Designing a minibinder against an archaeal NUDIX hydrolase

A glycine, the one residue without a side chain, lies on an exposed strand of our target, a NUDIX hydrolase from a Candidatus Aenigmatarchaeota archaeon. That strand and a neighboring helix made up most of the site for a 93-residue minibinder. Every structure and outcome here was computed rather than measured, and any of them may be mistaken.

The target sequence: MIKKWKLVKSRQLFNGNRIAVRKDTLKIHNGRITDYEILECPDFVGIIAVTKDRKILFVQQYRPALDEITLEVPAGAVDKGETAKIAALRELEEETGYKAGKIKEIAHYHSLIGRSASKTTVFLATNLRTAKEKAKEDENEFLEVVEIDLKKAFELVRKGEINSAPSVAGIFGVQSLGLIS

The starting binder: GIPLHIAAASDDDEIVYLVRLRDPRGRILSVTGSLRLAEDPGEQARLNRAQAERVRREARRWLRSIGVDDEALADFVRDQAERYFAEIAAEAQ

Structure prediction before any mutation:
């Protein structure tokens, strides 16, 4: 019934430091030709990190695309040659100073399915260690770590007050799977 | 010196890890891998040591490539990685 379109040609429109845009020319099953802009960007991870006293780690950061300071779970790009699982451990430590002893995938999705092949994977991280103080590095100088009680974090996500995709998917994933309560 | 960073965590059947070294000029070694979780403590110790020796080999190769042929530092990196793997494995039990 629904059929894939045929790629006729593809060309780069823009090559930036973190993203690129290509234009695909496609032949639809009815013979029409159409152009489609595709965003090329890395895969991403998000981390639901739960402390022994049942708090979830968030970070505050400025998001230029929104012109806002947001509250989000730790998240970041997967580096070339890196697995999502390794990226999650790295990003958690870089952004919060915490190390996880246990990690488990709880969700994955396409980051922006209408325009990109990018995937985001969300992990539950537990058995957290070390790090009452955040690292003072280039990126981490612009992040503030916030610990929020588990029930309050669920409420903020449900109300849409915490609303980044990894936060939403991860918090509902943890709740749905009964992994913490 | 040369800072050492280790991250490792268990997931169901394995330990995944990252070992990172950074020289003063900002060059970075990243060694990643995994090792199986075993039920037998003796087997686990053997698996831990095997991966730690791999980490040592990569660290020594990289140290040589930046002009630092320091066997003691490579041994320290191995020992820290092995200790970390053992800790994660024990928590997973």
């Amino acid at each position: 019934m629904i059929k894939k379109w045929k790629l006729v040609k593809s060309r780069q429109l823009f090559n930036g430091n973190r993203i690129a845009v290509r234009k695909d020319t496609l032949k639809i099953h009815n013979g029409r030709i159409t152009d489609y802009e595709i965003l090329e960007c890395p895969d991403f991870v998000g981390i639901i990190a739960v402390t022994k006293d049942r708090k979830i780690l968030f970070v505050q950061q400025y998001r230029p695309a929104l012109d806002e300071i947001t509250l989000e779970v730790p998240a970041g790009a997967v580096d070339k040659g890196e697995t999502a699982k390794i990226a999650a451990l790295r990003e958690l430590e870089e952004e919060t100073g915490y190390k996880a002893g246990k990690i488990k995938e709880i969700a994955h999705y396409h980051s922006l399915i209408g325009r990109s092949a990018s995937k985001t994977t969300v992990f539950l991280a537990t058995n957290l260690r070390t790090a009452k103080e955040k690292a003072k590095e280039d990126e981490n100088e612009f992040l503030e770590v916030v610990e929020i009680d588990l029930k309050k974090a669920f409420e903020l996500v449900r109300k849409g007050e915490i609303n980044s995709a990894p936060s939403v998917a991860g918090i509902f994933g943890v709740q749905s799977l009964g992994l913490i309560s | 010196g040369i800072p050492l960073h280790i991250a490792a965590a268990s997931d169901d059947d394995e330990i995944v890890y990252l070992v990172r070294l950074r020289d003063p000029r900002g060059r970075i070694l990243s060694v990643t891998g995994s090792l199986r979780l075993a039920e037998d403590p003796g087997e686990q110790a053997r698996l831990n040591r095997a991966q730690a020796e791999r980490v040592r080999r990569e660290a020594r190769r990289w140290l040589r490539s930046i002009g630092v042929d320091d066997e003691a530092l490579a041994d320290f990196v191995r020992d820290q990685a092995e200790r970390y793997f053992a800790e994660i494995a024990a928590e997973a039990q």

The glycine was G101. The binder's first strand ran alongside it, hydrogen bonding to target K99, G101 and I103. Its second strand faced the target helix, from K85 to E94, and its second helix reached toward target R129. A script chose the mutations, always applying them to the running best.

Trial 1 made A8L in the binder's first strand, where the alanine grazed target L89, A100 and G101. It came out far behind in the prediction. The leucine only brushed L89 and A100, so perhaps there was no useful room for its bulk.

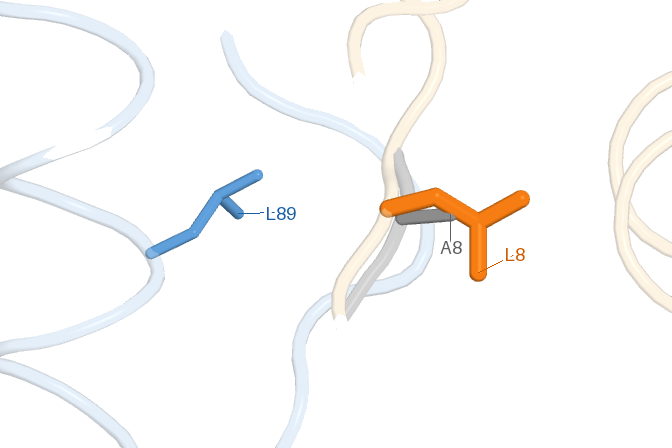
A8L beside target L89, with the old side chain in gray, the new one in orange and target residues in blue. In every panel, a dashed line is a polar contact in that particular model; the description keeps to bonds found in a majority of the models.

Trial 2 moved next door with A9I, replacing an alanine nestled against target L89, G101, K102 and I103. The calculation strongly disfavored it. The binder could no longer be placed reliably, probably because a branched side chain crowded a space suited to a methyl group.

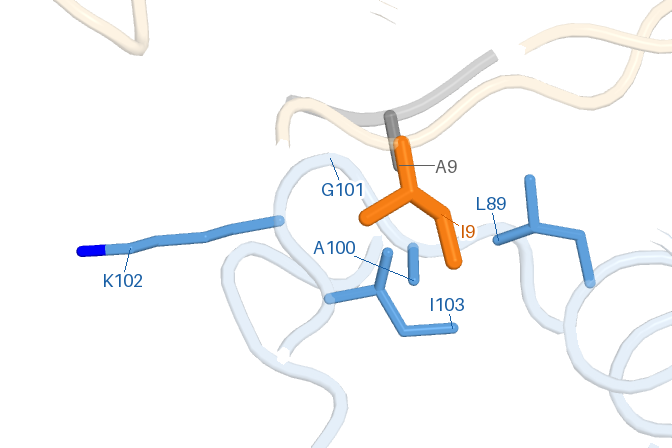
A9I laid onto the earlier pose, with target L89 and A100 through I103.

Trial 3 combined E14K, V16Y and Y17R in the second strand with E91Q in the second helix. The glutamates had formed salt bridges with target K85 and R129 respectively, while V16 rested on target K85 and I86, and Y17 skimmed I86. The set was computed to be very unfavorable. No dependable complex emerged, and losing both bridges was one plausible cause.

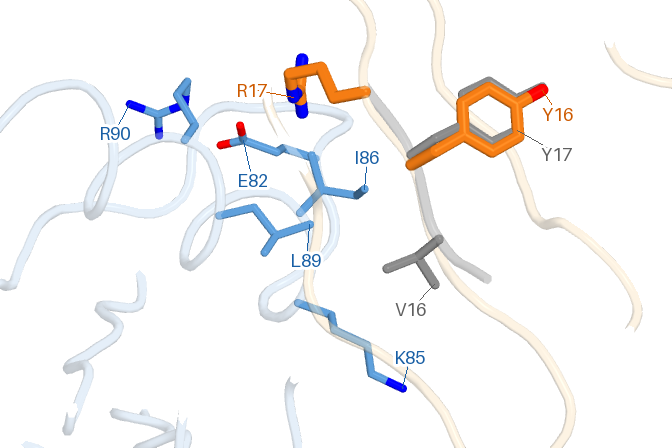
V16Y and Y17R laid onto the earlier pose, near target E82, K85, I86, L89 and R90.

Trial 4 made E91Y alone, replacing the salt-bridge partner of target R129. This design came out behind in the prediction. The tyrosine managed only a light touch on target N127, suggesting that the charge pair had been useful.

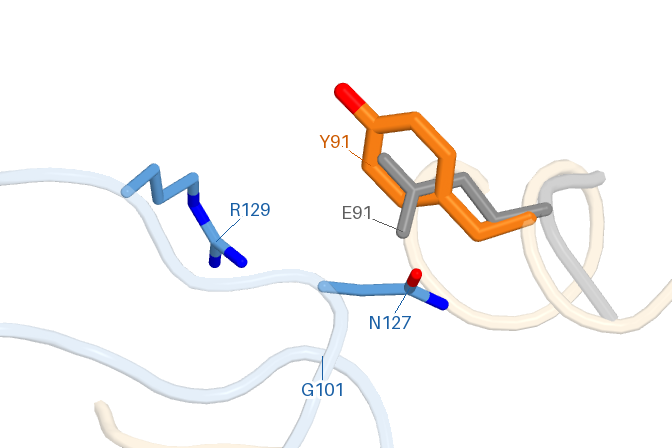
E91Y with target G101, N127 and R129.

Trial 5 paired S10Q with E87Q. In the first strand, S10 had made backbone hydrogen bonds with target G101 and I103, plus a side-chain bond to G101; in the second helix, E87 grazed target R129. The calculation favored the pair, and it became the running best. Q10 kept the backbone bonds and leaned against target K102, while binder V16 eased away from the target helix. The longer side chain may have supplied useful packing, though it was not tested alone.

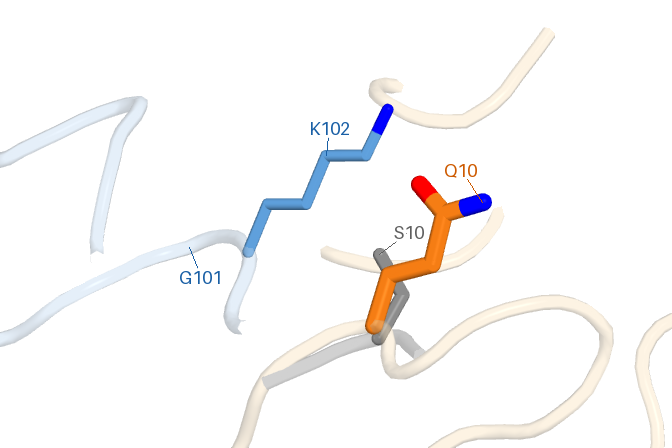
S10Q with target G101 and K102.

Trial 6 introduced H5D in the first strand, where the histidine lightly touched target E93. The mutation came out ahead in the prediction and was carried forward. D5 formed a salt bridge with target K99, and binder R20 gained one with E93, although binder A9 lost its packing against target L89. The new charge pairs apparently outweighed having D5 near the similarly charged E93.

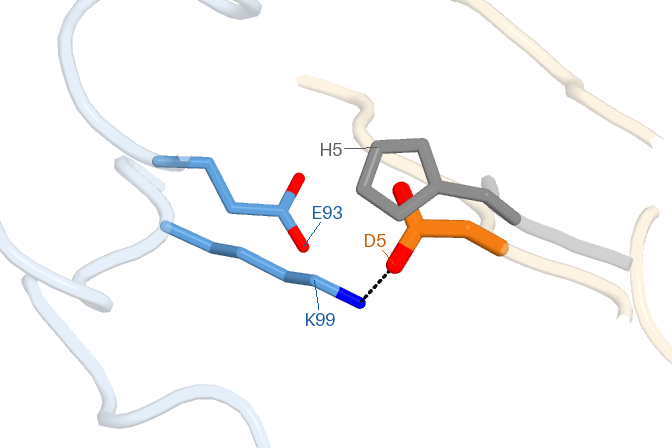
H5D with target E93 and K99.

Trial 7 brought together D5L, V16E, R20K and I88D. D5 had paired with target K99, and second-strand R20 with target E93 and E94. V16 lay loosely against target K85, L89 and I103, and I88, in the second helix, brushed G101. The combination was heavily disfavored by the calculation. It yielded no trustworthy pose, possibly because it removed a salt bridge and put acids in formerly nonpolar positions.

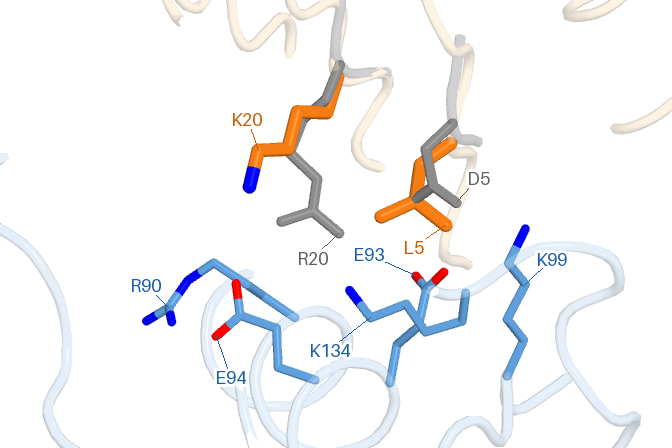
R20K and D5L laid onto the earlier pose, with target R90, E93, E94, K99 and K134.

Trial 8 reversed an earlier mutation with Q87E, at a glutamine just within reach of target R129. The prediction was essentially unchanged, and the running best kept Q87. The glutamate found no lasting contact, which pointed to S10Q as the likelier contributor in trial 5.

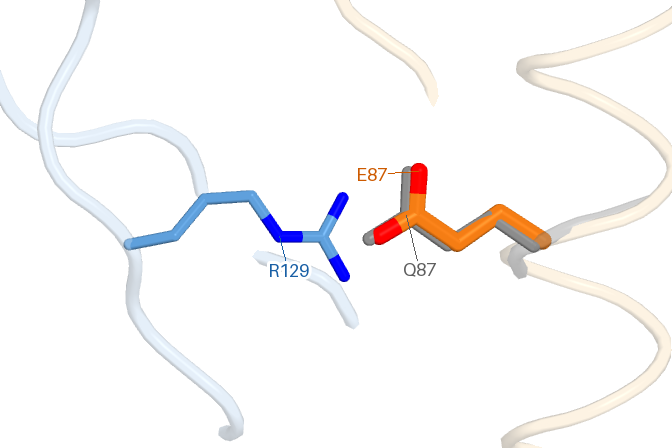
Q87E with target R129.

Trial 9 made L18R and Y84R. Second-strand L18 had rested against target I86 and R90, and second-helix Y84 skimmed target K99 and R129. The pair fell far behind in the prediction. R18 still met I86 and gained a salt bridge to target E82, but it sat near R90, as R84 did near K99 and R129. Binder R20 lost both its bridges, and binder T32 its packing against I86. Repulsion between positive charges was a likely cause.

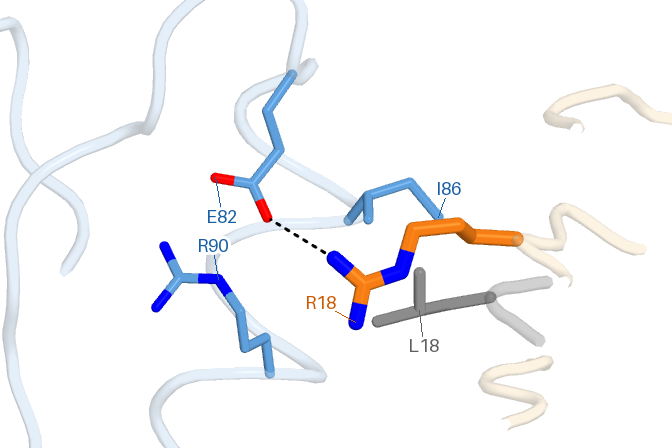
L18R with target E82, I86 and R90.

Trial 10 combined I6R, V16A, L18A and I88V. The backbone of I6 had hydrogen bonded to target K99, L18 covered target I86 and R90, and V16 and I88 made the glancing contacts described earlier. These mutations were computed to be strongly unfavorable. No clear binding arrangement remained, perhaps because so much nonpolar surface was removed at once.

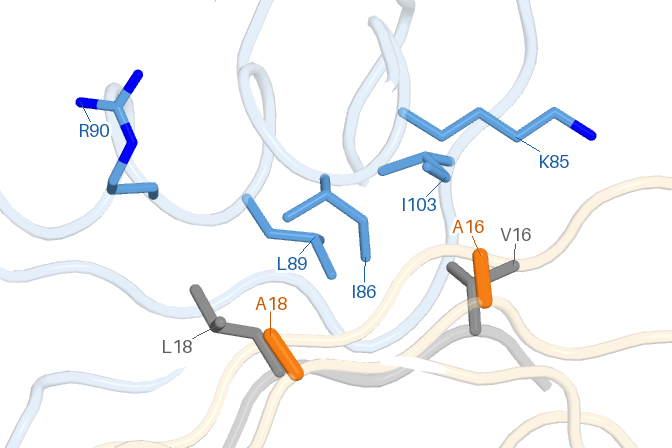
V16A and L18A laid onto the earlier pose, with target K85, I86, L89, R90 and I103.

Trial 11 made A9L and Q10V, at the two residues lying along target G101, K102 and I103. The calculation disfavored them by a wide margin. The binder's position became uncertain, consistent with crowding at position 9, although the valine may have contributed.

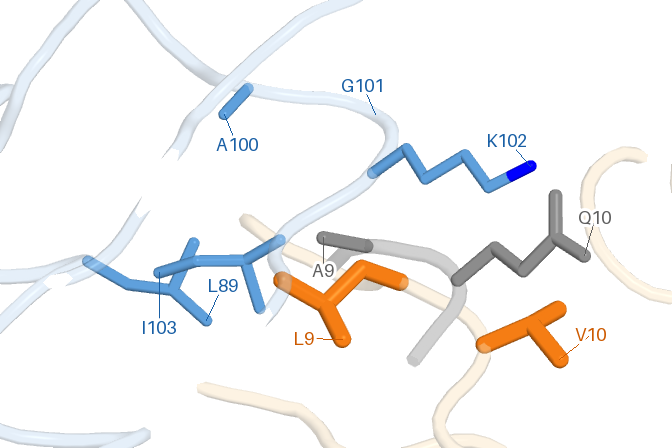
A9L and Q10V with target L89 and A100 through I103.

Trial 12 tested A9V, D12G, L18Y and E91F. A9 had sat against the target strand, loop residue D12 brushed target I103, L18 met target I86 and R90, and E91 paired with target R129. The variant came out far behind in the prediction. With no reliable pose, I could not separate added bulk from the lost salt bridge as explanations.

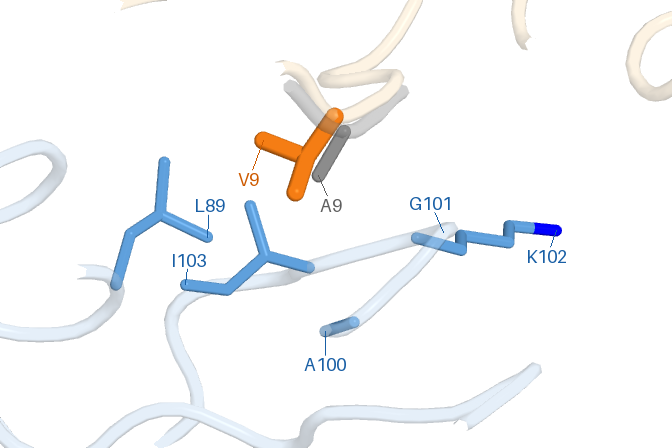
A9V with target L89 and A100 through I103.

Trial 13 made L4F and I28E, in the first and third strands, where neither residue consistently touched the target. The design came out about level in the prediction and was not kept. The new side chains also stayed clear of the target, which probably explained the indifference.

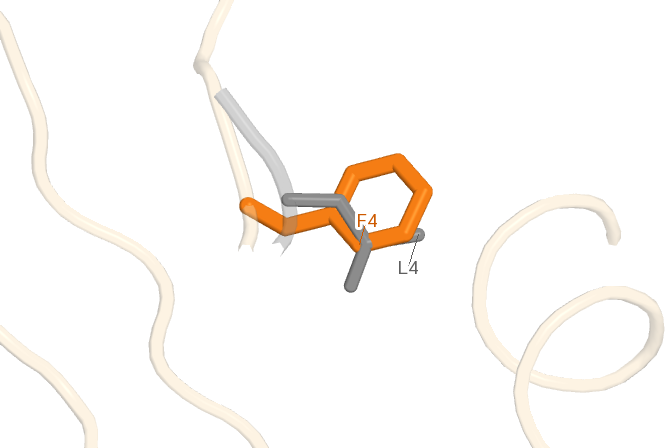
L4F, with no target residue close enough to be drawn.

Trial 14 joined A45R, at a first-helix position out of contact with the target, to Q87E, at the fringe of target R129. The calculation had no real preference, so the running best stood. This time E87 did form a salt bridge with R129, a reminder that a modelled contact need not bring a net gain.

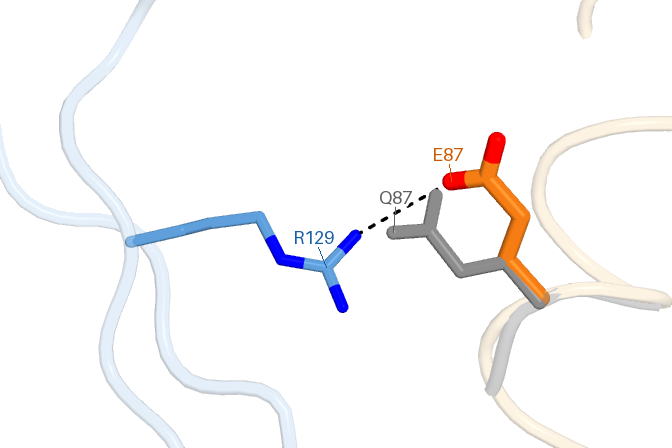
Q87E beside target R129.

Trial 15 paired A7V with A9I in the first strand. A7 had grazed target L89 and E93, while A9 fitted against target G101 through I103. The result was computed to be highly unfavorable. Like every variant that enlarged position 9, it lacked a convincing pose, again suggesting too little room.

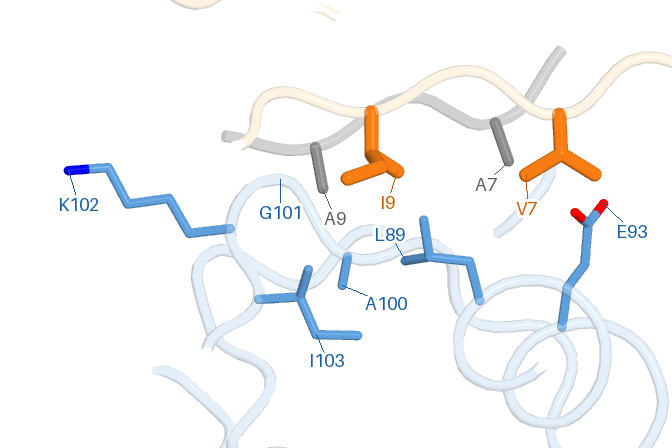
A9I and A7V with target L89, E93 and A100 through I103.

Trial 16 combined L4F, first-helix N48V, and second-helix E71D and Q87E. Of the old residues, only Q87 kept even slight contact with the target, at R129. The set was favored by the calculation and became the running best. E87 brushed R129, the other three stayed out of contact, and binder R20 gained packing against target R90. These contacts did not clearly explain the gain, and no single mutation could be credited.

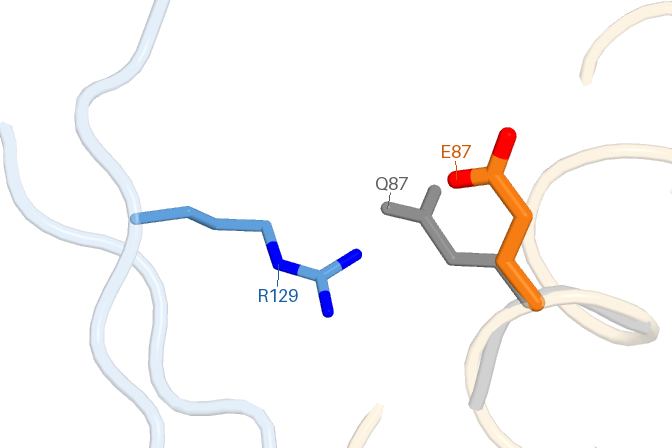
Q87E near target R129.

Trial 17 made R20L, replacing the arginine that lay against target R90 and bridged to E93 and E94. It came out behind in the prediction and was dropped. Leucine held no lasting contact with the target, so the arginine's reach and charge probably both mattered.

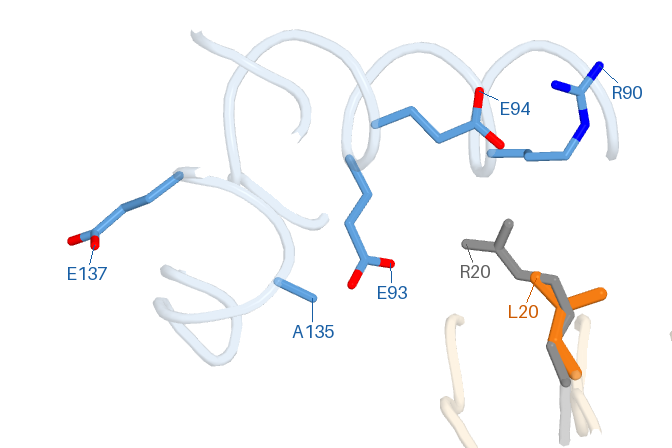
R20L with target R90, E93, E94, A135 and E137.

The overall best was the design from trial 16, which came out far ahead of the start in the prediction, with a confidently modelled interface. It carried L4F, H5D, S10Q, N48V and E71D, with position 87 back at glutamate.

The final binder: GIPFDIAAAQDDDEIVYLVRLRDPRGRILSVTGSLRLAEDPGEQARLVRAQAERVRREARRWLRSIGVDDDALADFVRDQAERYFAEIAAEAQ

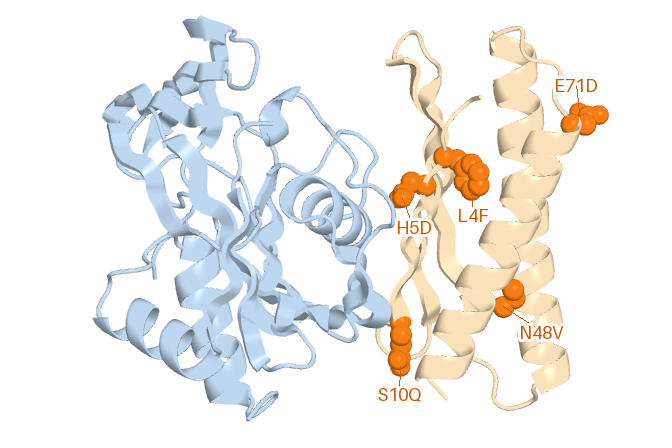
The final complex, with the target in pale blue, the binder in pale orange and side chains that differ from the start as orange spheres.

So what did this target want? The predictions favored a binder strand whose backbone bonded to target K99 at position 6 and to G101 and I103 at position 10. Along it they preferred aspartate at 5 for target K99, alanines at 8 and 9, and probably glutamine at 10 against target K102. Facing the target helix, the favored designs kept L18 and T32 against I86, acidic D11 and E14 beside K85, and R20 reaching E93 and E94, though of these only R20 was tested alone. Glutamate at binder position 91 suited target R129. The predictions disfavored bulk at 8 or 9, loss of the charges at 20 or 91, and, on the evidence of combined mutations, trimming the nonpolar patch or bringing positive charges near target R90, K99 and R129.